# Fitting a nanobody to a tryptophan-bearing surface

A tryptophan on a β-strand, within reach of all three binding loops of a nanobody, is the landmark of this site. The target is a DUF995 domain-containing protein from Paracoccaceae.

Target sequence: MRALVALALLPGSALAETPLSAAEFEARSTGRTMTYARDGAVWGREQYLADRRVIWAFEGEACKYGAWQEPQPGLICFAYDDAPQDPSCWRFFDRSGKLFAQSEAAPEAGMLAVVEETPKGMVCGGLGA

Starting nanobody: QVQLVESGGGSVQAGGSLRLSCAASGQFLKFNLVGWFRQAPGKEREGVAALRIIDGKTYYADSVKGRFTVSLDNAKNTVYLQMNSLKPEDTALYYCAAARKPGFFTFDEGKYDYWGQGTQVTVSA

Predicted starting complex, target first:
């Protein structure tokens, strides 16, 4: 019986996962609208615009407009215009091309997963038909 | 069906503190929002504090900002409302409520699916 398995260099996925930098996140996100899910249920959608601007909407709700910054390496913080002094900070992980977001403030609550991406913009304000 | 049970109410002198607890038959980490509401005699029920589970954000009514703190102790599966610098106008029946559906609706009572029976807080002058 061969005791040694193949020399598999472990993919860098297990214990020392590094979050995306701002540059990596910007390149990954800008120009896309991403649908986030929690435990398989759609949470909301975010459109990523130039200049780190964003449009966010929970499922079935009106859009919020904001921007993101990187106040510390690997920490992506979103501030929306309805609460500009109350940023929400996340670490993003790319796992084989799939993007996950973990909250800095509540890491034990799990992650949001990006379950759909499209280059199409969001439709905001139900009156815009 | 999730059941919520509040505890920790009681009587206290103005300026004092109380900590309310909310226990659940299911895991709080599975909710979107957990909120505290209160109803004083002869008044409409009002939102006091809310906690968004996925990112830990907290929200407070203006009347309690700086005095009240909502938190989750995940190890005990218990949500707390720490109430400091209590005033007679804080006297009310306090309810814990929880919502599973995604969205941000901090104090929109109609969006909360599960409610406790309430615990009385009485603050004397």
């Amino acid at each position: 019986m061969r005791a040694l398995v193949a020399l598999a260099l472990l993919p860098g996925s297990a214990l020392a996962e590094t979050p995306l930098s701002a540059a990596e996140f910007e390149a990954r996100s800008t120009g896309r609208t991403m649908t986030y899910a929690r435990d398989g249920a759609v949470w909301g959608r975010e459109q990523y615009l130039a200049d780190r601007r964003v449009i966010w909407a929970f499922e079935g709700e009106a859009c919020k407009y904001g921007a993101w910054q990187e106040p510390q390496p690997g920490l992506i913080c979103f501030a929306y215009d309805d609460a500009p002094q109350d940023p929400s900070c996340w670490r993003f992980f790319d796992r084989s091309g799939k993007l996950f977001a973990q909250s800095e403030a509540a890491p034990e609550a799990g992650m949001l997963a990006v379950v759909e991406e499209t280059p199409k913009g969001m439709v905001c304000g139900g009156l815009g038909a | 069906q999730v059941q919520l049970v509040e505890s920790g109410g009681g009587s206290v002198q103005a300026g004092g503190s109380l900590r309310l607890s909310c226990a659940a038959s299911g895991q709080f980490l599975k909710f979107n929002l957990v909120g505290w509401f209160r109803q004083a005699p002869g008044k409409e029920r009002e939102g006091v504090a809310a906690l968004r589970i996925i990112d830990g954000k907290t929200y407070y009514a203006d009347s309690v900002k700086g005095r009240f703190t909502v938190s989750l102790d995940n190890a005990k599966n218990t949500v707390y409302l720490q109430m400091n610098s209590l005033k007679p106008e804080d006297t009310a029946l306090y309810y814990c409520a929880a919502a599973r559906k995604p969205g941000f609706f901090t104090f929109d009572e109609g969006k909360y699916d599960y409610w406790g029976q309430g615990t009385q807080v009485t603050v004397s002058a």

All structures and effects on binding here are a prediction model's presumably sensible guesses, not measurements. Numbering is sequential along each chain and follows no antibody scheme.

The landmark is target Trp43, which shares the site with Arg38, Phe58, Trp90 and several acidic loop residues. At the start, the binder's CDR1 hydrogen-bonds to target Arg38, CDR2 lies across both tryptophans, and CDR3 reaches target Phe58 and Glu61. Each mutant is made from, and compared with, the current lead, meaning the best nanobody so far.

## 1. L29F

L29F puts an aromatic ring into CDR1, and predicted affinity is far lower. Binder Leu29 rests against target Glu108 and Ala109 and makes a backbone hydrogen bond to Arg38. The mutant cannot be placed reliably, so its contacts are unknown; the larger, flatter ring may not fit leucine's space. The starting design remains the current lead.

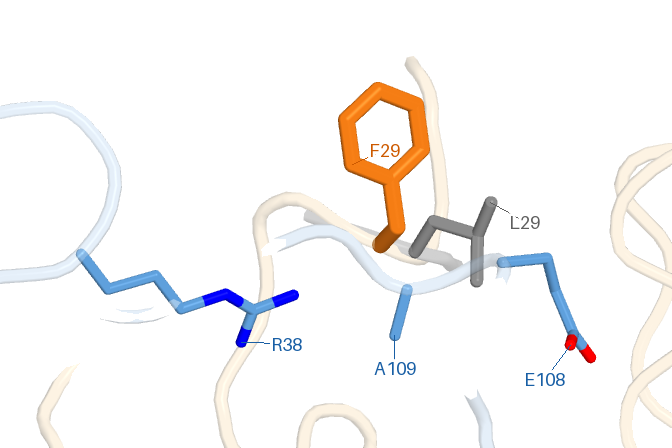
L29F beside target Arg38, Glu108 and Ala109, with the old side chain gray, the new one orange and target residues blue. Only one of the repeated predictions is pictured each time, with dashes for its possible hydrogen bonds; the text counts only contacts that most of the models share.

## 2. D55V and F104D

With D55V in CDR2 and F104D in CDR3, the mutant is superior by the score and becomes the current lead. Binder Val55 lies against target Trp90, as the aspartate did. Binder Asp104 keeps the phenylalanine's contact with target Phe58 and its backbone hydrogen bond to Glu61, and adds a salt bridge to Lys64. That attraction may offset repulsion from nearby target Glu61 and Asp82.

Binder Asn32, Ile54 and Lys57 also gain hydrogen bonds, to target Trp43, Ser103 and Ser88 respectively. Neither change can be credited alone.

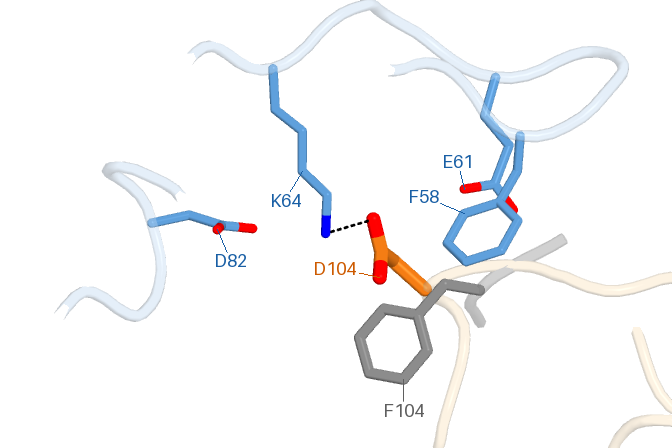
F104D among target Phe58, Glu61, Lys64 and Asp82.

## 3. F31M and I53V

F31M in CDR1 and I53V in CDR2 leave predicted affinity essentially unchanged, and neither is kept. Binder residue 31 retains its backbone hydrogen bond to target Arg38, which plausibly depends little on the side chain. Binder residue 53 only grazes target Ala106 and Ala109 in either form, and valine gives up a faint contact with Arg38.

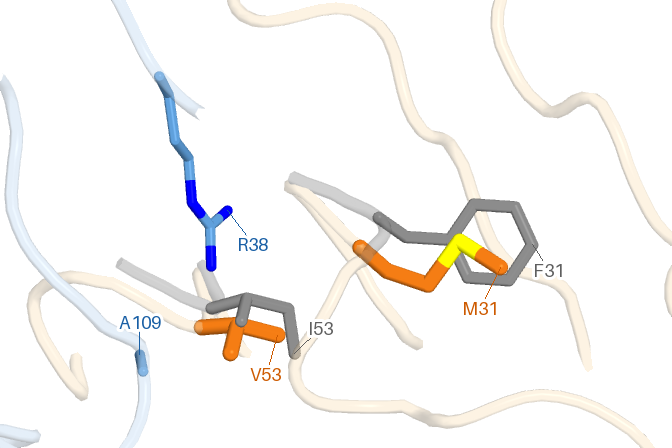
I53V and F31M with target Arg38 and Ala109.

## 4. I54T and P102L

Combining I54T in CDR2 with P102L in CDR3 gives a mutant far inferior by the score. In the current lead, Ile54 nestles among target Arg38, Trp43, Trp90 and Ala109, while binder Pro102 sits against target Trp43 and Phe58. No trustworthy arrangement emerges for the mutant. Threonine brings a hydroxyl into largely nonpolar surroundings and leucine removes proline's backbone constraint, so either could be responsible.

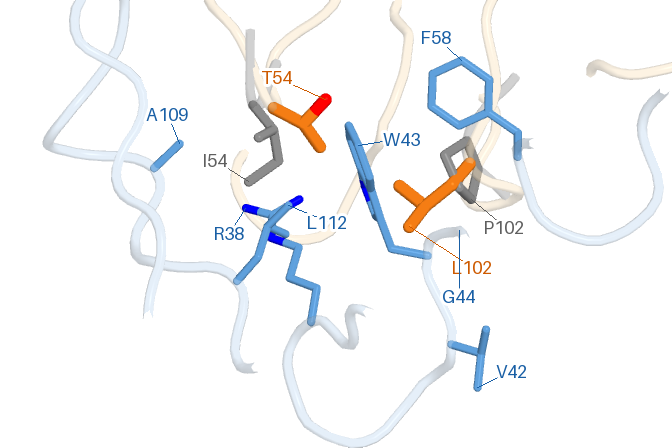
I54T and P102L laid onto the earlier design's pose, near target Arg38, Trp43, Phe58 and Ala109.

## 5. N32Y and P102W

After N32Y in CDR1 and P102W in CDR3, predicted affinity is much lower. Binder Asn32 hydrogen-bonds to target Arg38 and Trp43 in the current lead, and binder Pro102 touches the same tryptophan. The mutant's position on the target is uncertain. Two bulky rings may crowd a surface that smaller residues already cover.

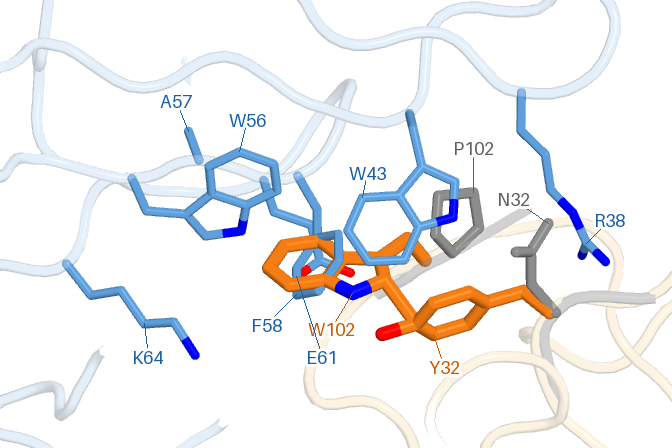
P102W and N32Y superimposed on the earlier design's pose, near target Arg38, Trp43 and Phe58.

## 6. F31M and V55E

F31M returns in CDR1 alongside V55E in CDR2, and predicted affinity is higher. Both enter the current lead. Binder Met31 preserves the backbone hydrogen bond to target Arg38. Where valine met only target Trp90, binder Glu55 also reaches target Trp43; glutamate's methylene groups can lie against rings despite its charged tip. The neutral result of mutant 3 points toward V55E as the cause, although neither change is tested alone.

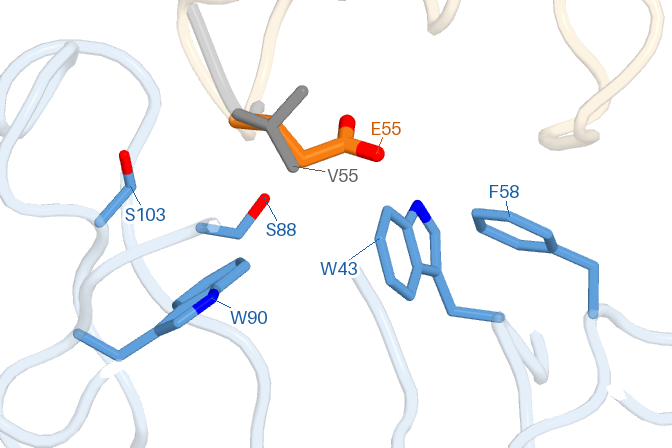
V55E with target Trp43, Phe58, Ser88, Trp90 and Ser103.

## 7. E55K and G103L

E55K reverses a CDR2 charge while G103L adds a side chain to CDR3, and the result is far inferior by the score. Binder Lys55 stays on target Trp90 but loses Trp43. Binder Leu103, like the glycine, only skims target Phe58 and Glu61, yet its neighbor Asp104 loses the backbone hydrogen bond to that glutamate. Either loss could contribute, and a new contact between binder Arg52 and target Phe58 evidently does not compensate.

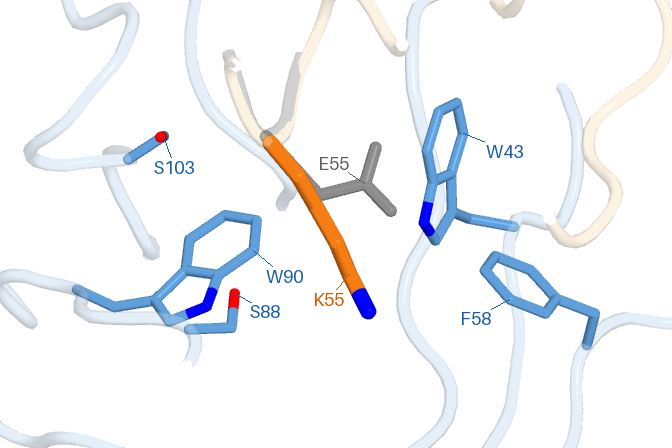
E55K near target Trp43, Ser88 and Trp90.

## 8. R52N and G103L

Pairing R52N in CDR2 with G103L lowers predicted affinity. Binder residue 52 trades a faint contact with target Phe58 for one with Trp43, and binder Leu103 remains peripheral. The clearer losses lie elsewhere: binder Pro102 leaves target Phe58, and binder Asn32 and Asp104 lose hydrogen bonds to target Arg38 and Glu61 respectively. Both leucine mutants lack that last bond, suggesting that this side chain shifts the loop.

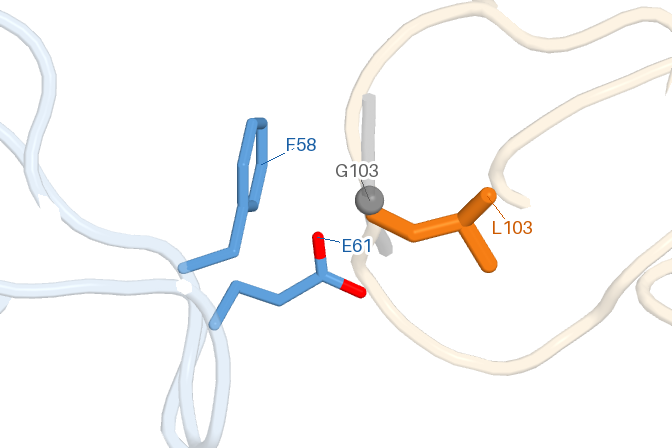
G103L beside target Phe58 and Glu61.

## 9. Y59F and D104I

The mutant carrying Y59F in CDR2 and D104I in CDR3 is inferior by the score. Without its hydroxyl, binder residue 59 loses a marginal contact with target Asp86. Binder Ile104 gives up the salt bridge to target Lys64, the backbone hydrogen bond to Glu61 and close packing with Phe58. Those losses seem the likelier cause, even though isoleucine removes the repulsion between acids.

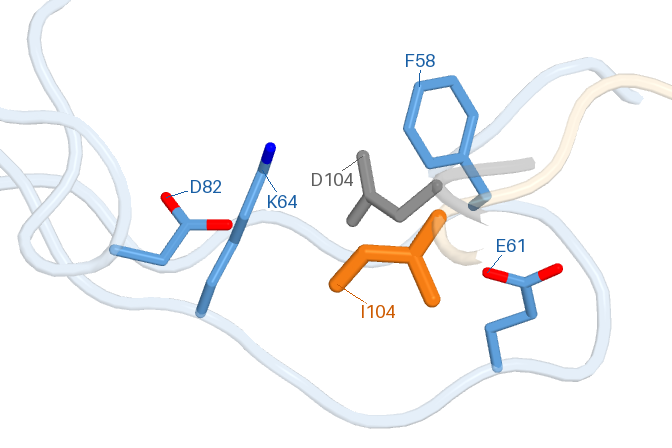
D104I among target Phe58, Glu61, Lys64 and Asp82.

## 10. P102G

P102G, a single change in CDR3, gives lower predicted affinity. The binder's proline presses against target Trp43 and Phe58, whereas glycine hardly reaches them. Proline offers aromatic rings a compact nonpolar surface and stiffens its loop, and glycine probably sacrifices both benefits.

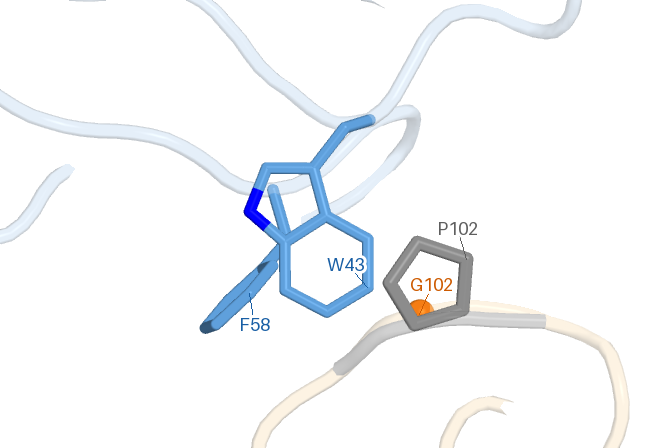
P102G next to target Trp43 and Phe58.

## 11. M31E and N32W

M31E and N32W alter adjacent CDR1 residues, and predicted affinity is far lower. In the current lead, still mutant 6, both positions hydrogen-bond to target Arg38, and binder Asn32 also bonds to target Trp43. The new complex is too uncertain to interpret. Tryptophan may be too large for asparagine's place, but the added negative charge could also matter.

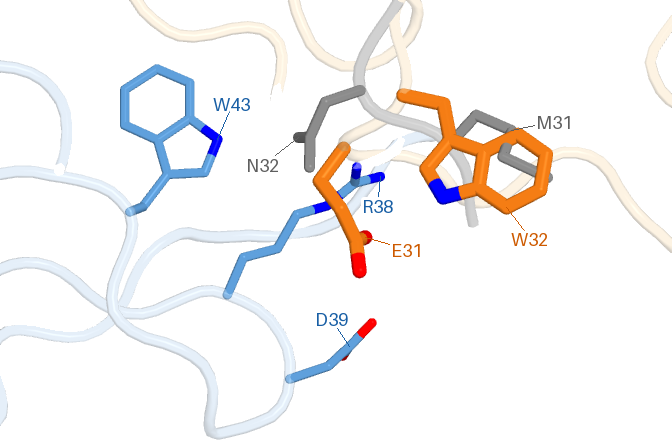
M31E and N32W laid onto the earlier design's pose, with target Arg38, Asp39 and Trp43.

## 12. G103F

G103F, alone in CDR3, is superior by the score and joins the current lead. Binder Phe103 merely brushes target Phe58 and Glu61, as glycine did, so its own contacts do not explain the result. The effect may be indirect: binder Arg52 now settles against target Trp43 and Phe58, and binder Ile54 reaches target Met111, although binder Asn32 loses its bond to target Arg38. Unlike the leucine mutants, this one keeps the backbone hydrogen bond from binder Asp104.

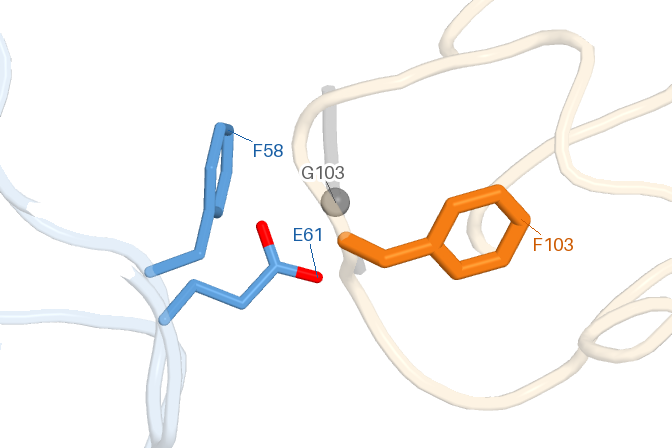
G103F beside target Phe58 and Glu61.

## 13. P102G

P102G is repeated, now next to binder Phe103, and predicted affinity is again lower. Close packing with target Trp43 and Phe58 fades to light contact, and binder Asp104 no longer lies snugly against target Lys64. Binder Asn32 gains some contact with target Trp43, but proline is preferred in both backgrounds.

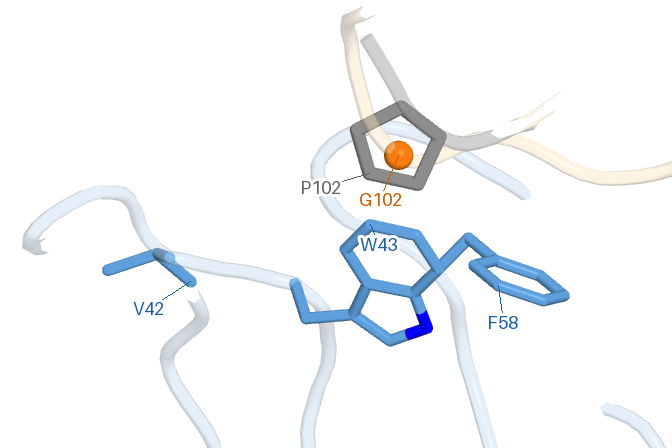
P102G with target Val42, Trp43 and Phe58.

## 14. N32R and E55W

N32R in CDR1 together with E55W in CDR2 proves far inferior by the score. Binder Arg32 leans on target Trp43 in place of hydrogen-bonding to it, and bonds to the backbone of target Val42. Binder Trp55 loses glutamate's hydrogen bond to target Ser88 but spreads over Trp43, Trp56, Phe58, Trp90 and Leu112, with a backbone bond to target Ser103.

Meanwhile, binder Leu29 and Met31 lose their backbone bonds to target Arg38, as does binder Ile54 to target Ser103. The larger side chains seem to gain local contact by dislodging other anchors.

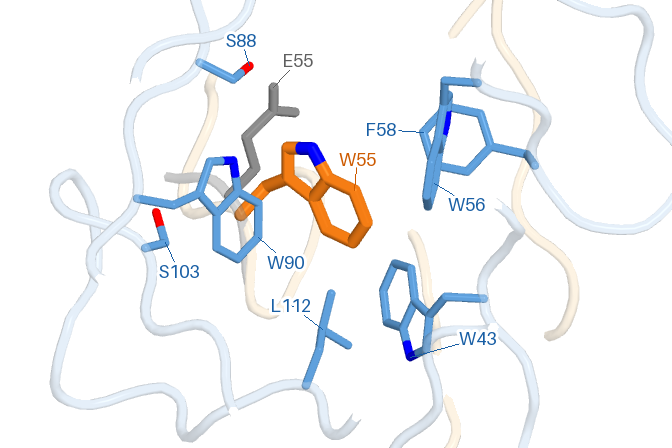
E55W among target Trp43, Trp56, Phe58, Trp90 and Leu112.

## 15. G56I and F103R

With G56I in CDR2 and F103R in CDR3, predicted affinity is lower. Both positions previously made only glancing contacts; now binder Ile56 rests on target Ala105 and Ala106, and binder Arg103 forms a salt bridge with target Glu61. However, binder Arg52 and Ile54 lose packing with target Trp43 and Met111 respectively, and binder Glu55 loses its bond to target Ser88. These losses may outweigh the gains.

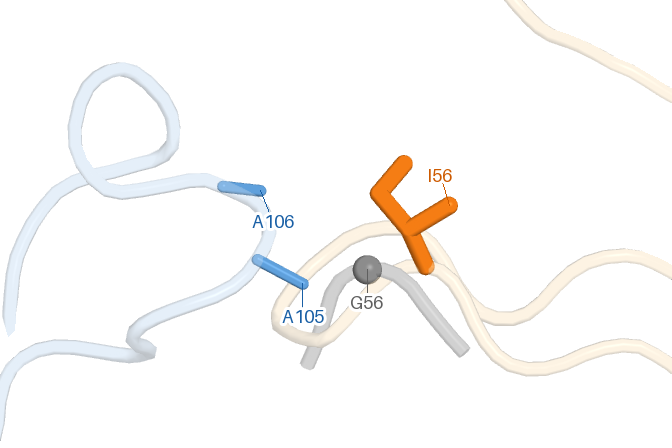
G56I beside target Ala105 and Ala106.

## What this target wants from a binder

The best design is mutant 12, which carries F31M, D55E, G103F and F104D relative to the start and has far higher predicted affinity.

Final sequence: QVQLVESGGGSVQAGGSLRLSCAASGQFLKMNLVGWFRQAPGKEREGVAALRIIEGKTYYADSVKGRFTVSLDNAKNTVYLQMNSLKPEDTALYYCAAARKPFDFTFDEGKYDYWGQGTQVTVSA

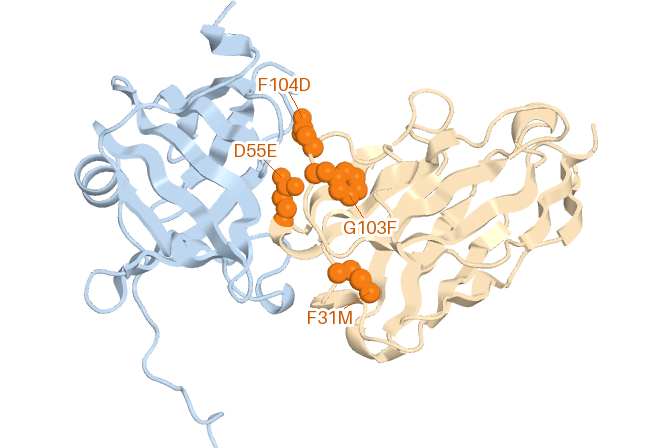
The whole final complex, with the target pale blue, the binder pale orange and side chains that differ from the start as orange spheres.

The predictions favor compact nonpolar side chains around target Trp43. Binder Ile54 fills the space between that ring and target Arg38, Ala109, Met111 and Leu112. Binder Pro102, whose value is tested in isolation, joins Arg52 in covering target Trp43 and Phe58.

Around this core, they favor matched polar partners. Binder Glu55 lies on target Trp90 and bonds to Ser88, binder Lys57 pairs with target Asp86, and binder Asp104 pairs with target Lys64. In CDR1, Leu29 and Met31 make backbone bonds to target Arg38, while the binder's small Asn32 bonds to target Trp43. Phenylalanine is preferred at binder position 103, apparently for indirect reasons.

The predictions disfavor phenylalanine at binder position 29 and glycine at 102. With less certainty, because the changes come in pairs, they also disfavor bulk at 32, threonine at 54, lysine or tryptophan at 55, larger residues at 102, leucine or arginine at 103, and isoleucine at 104. Avoid adding contacts at the expense of the core packing and backbone hydrogen bonds already in place.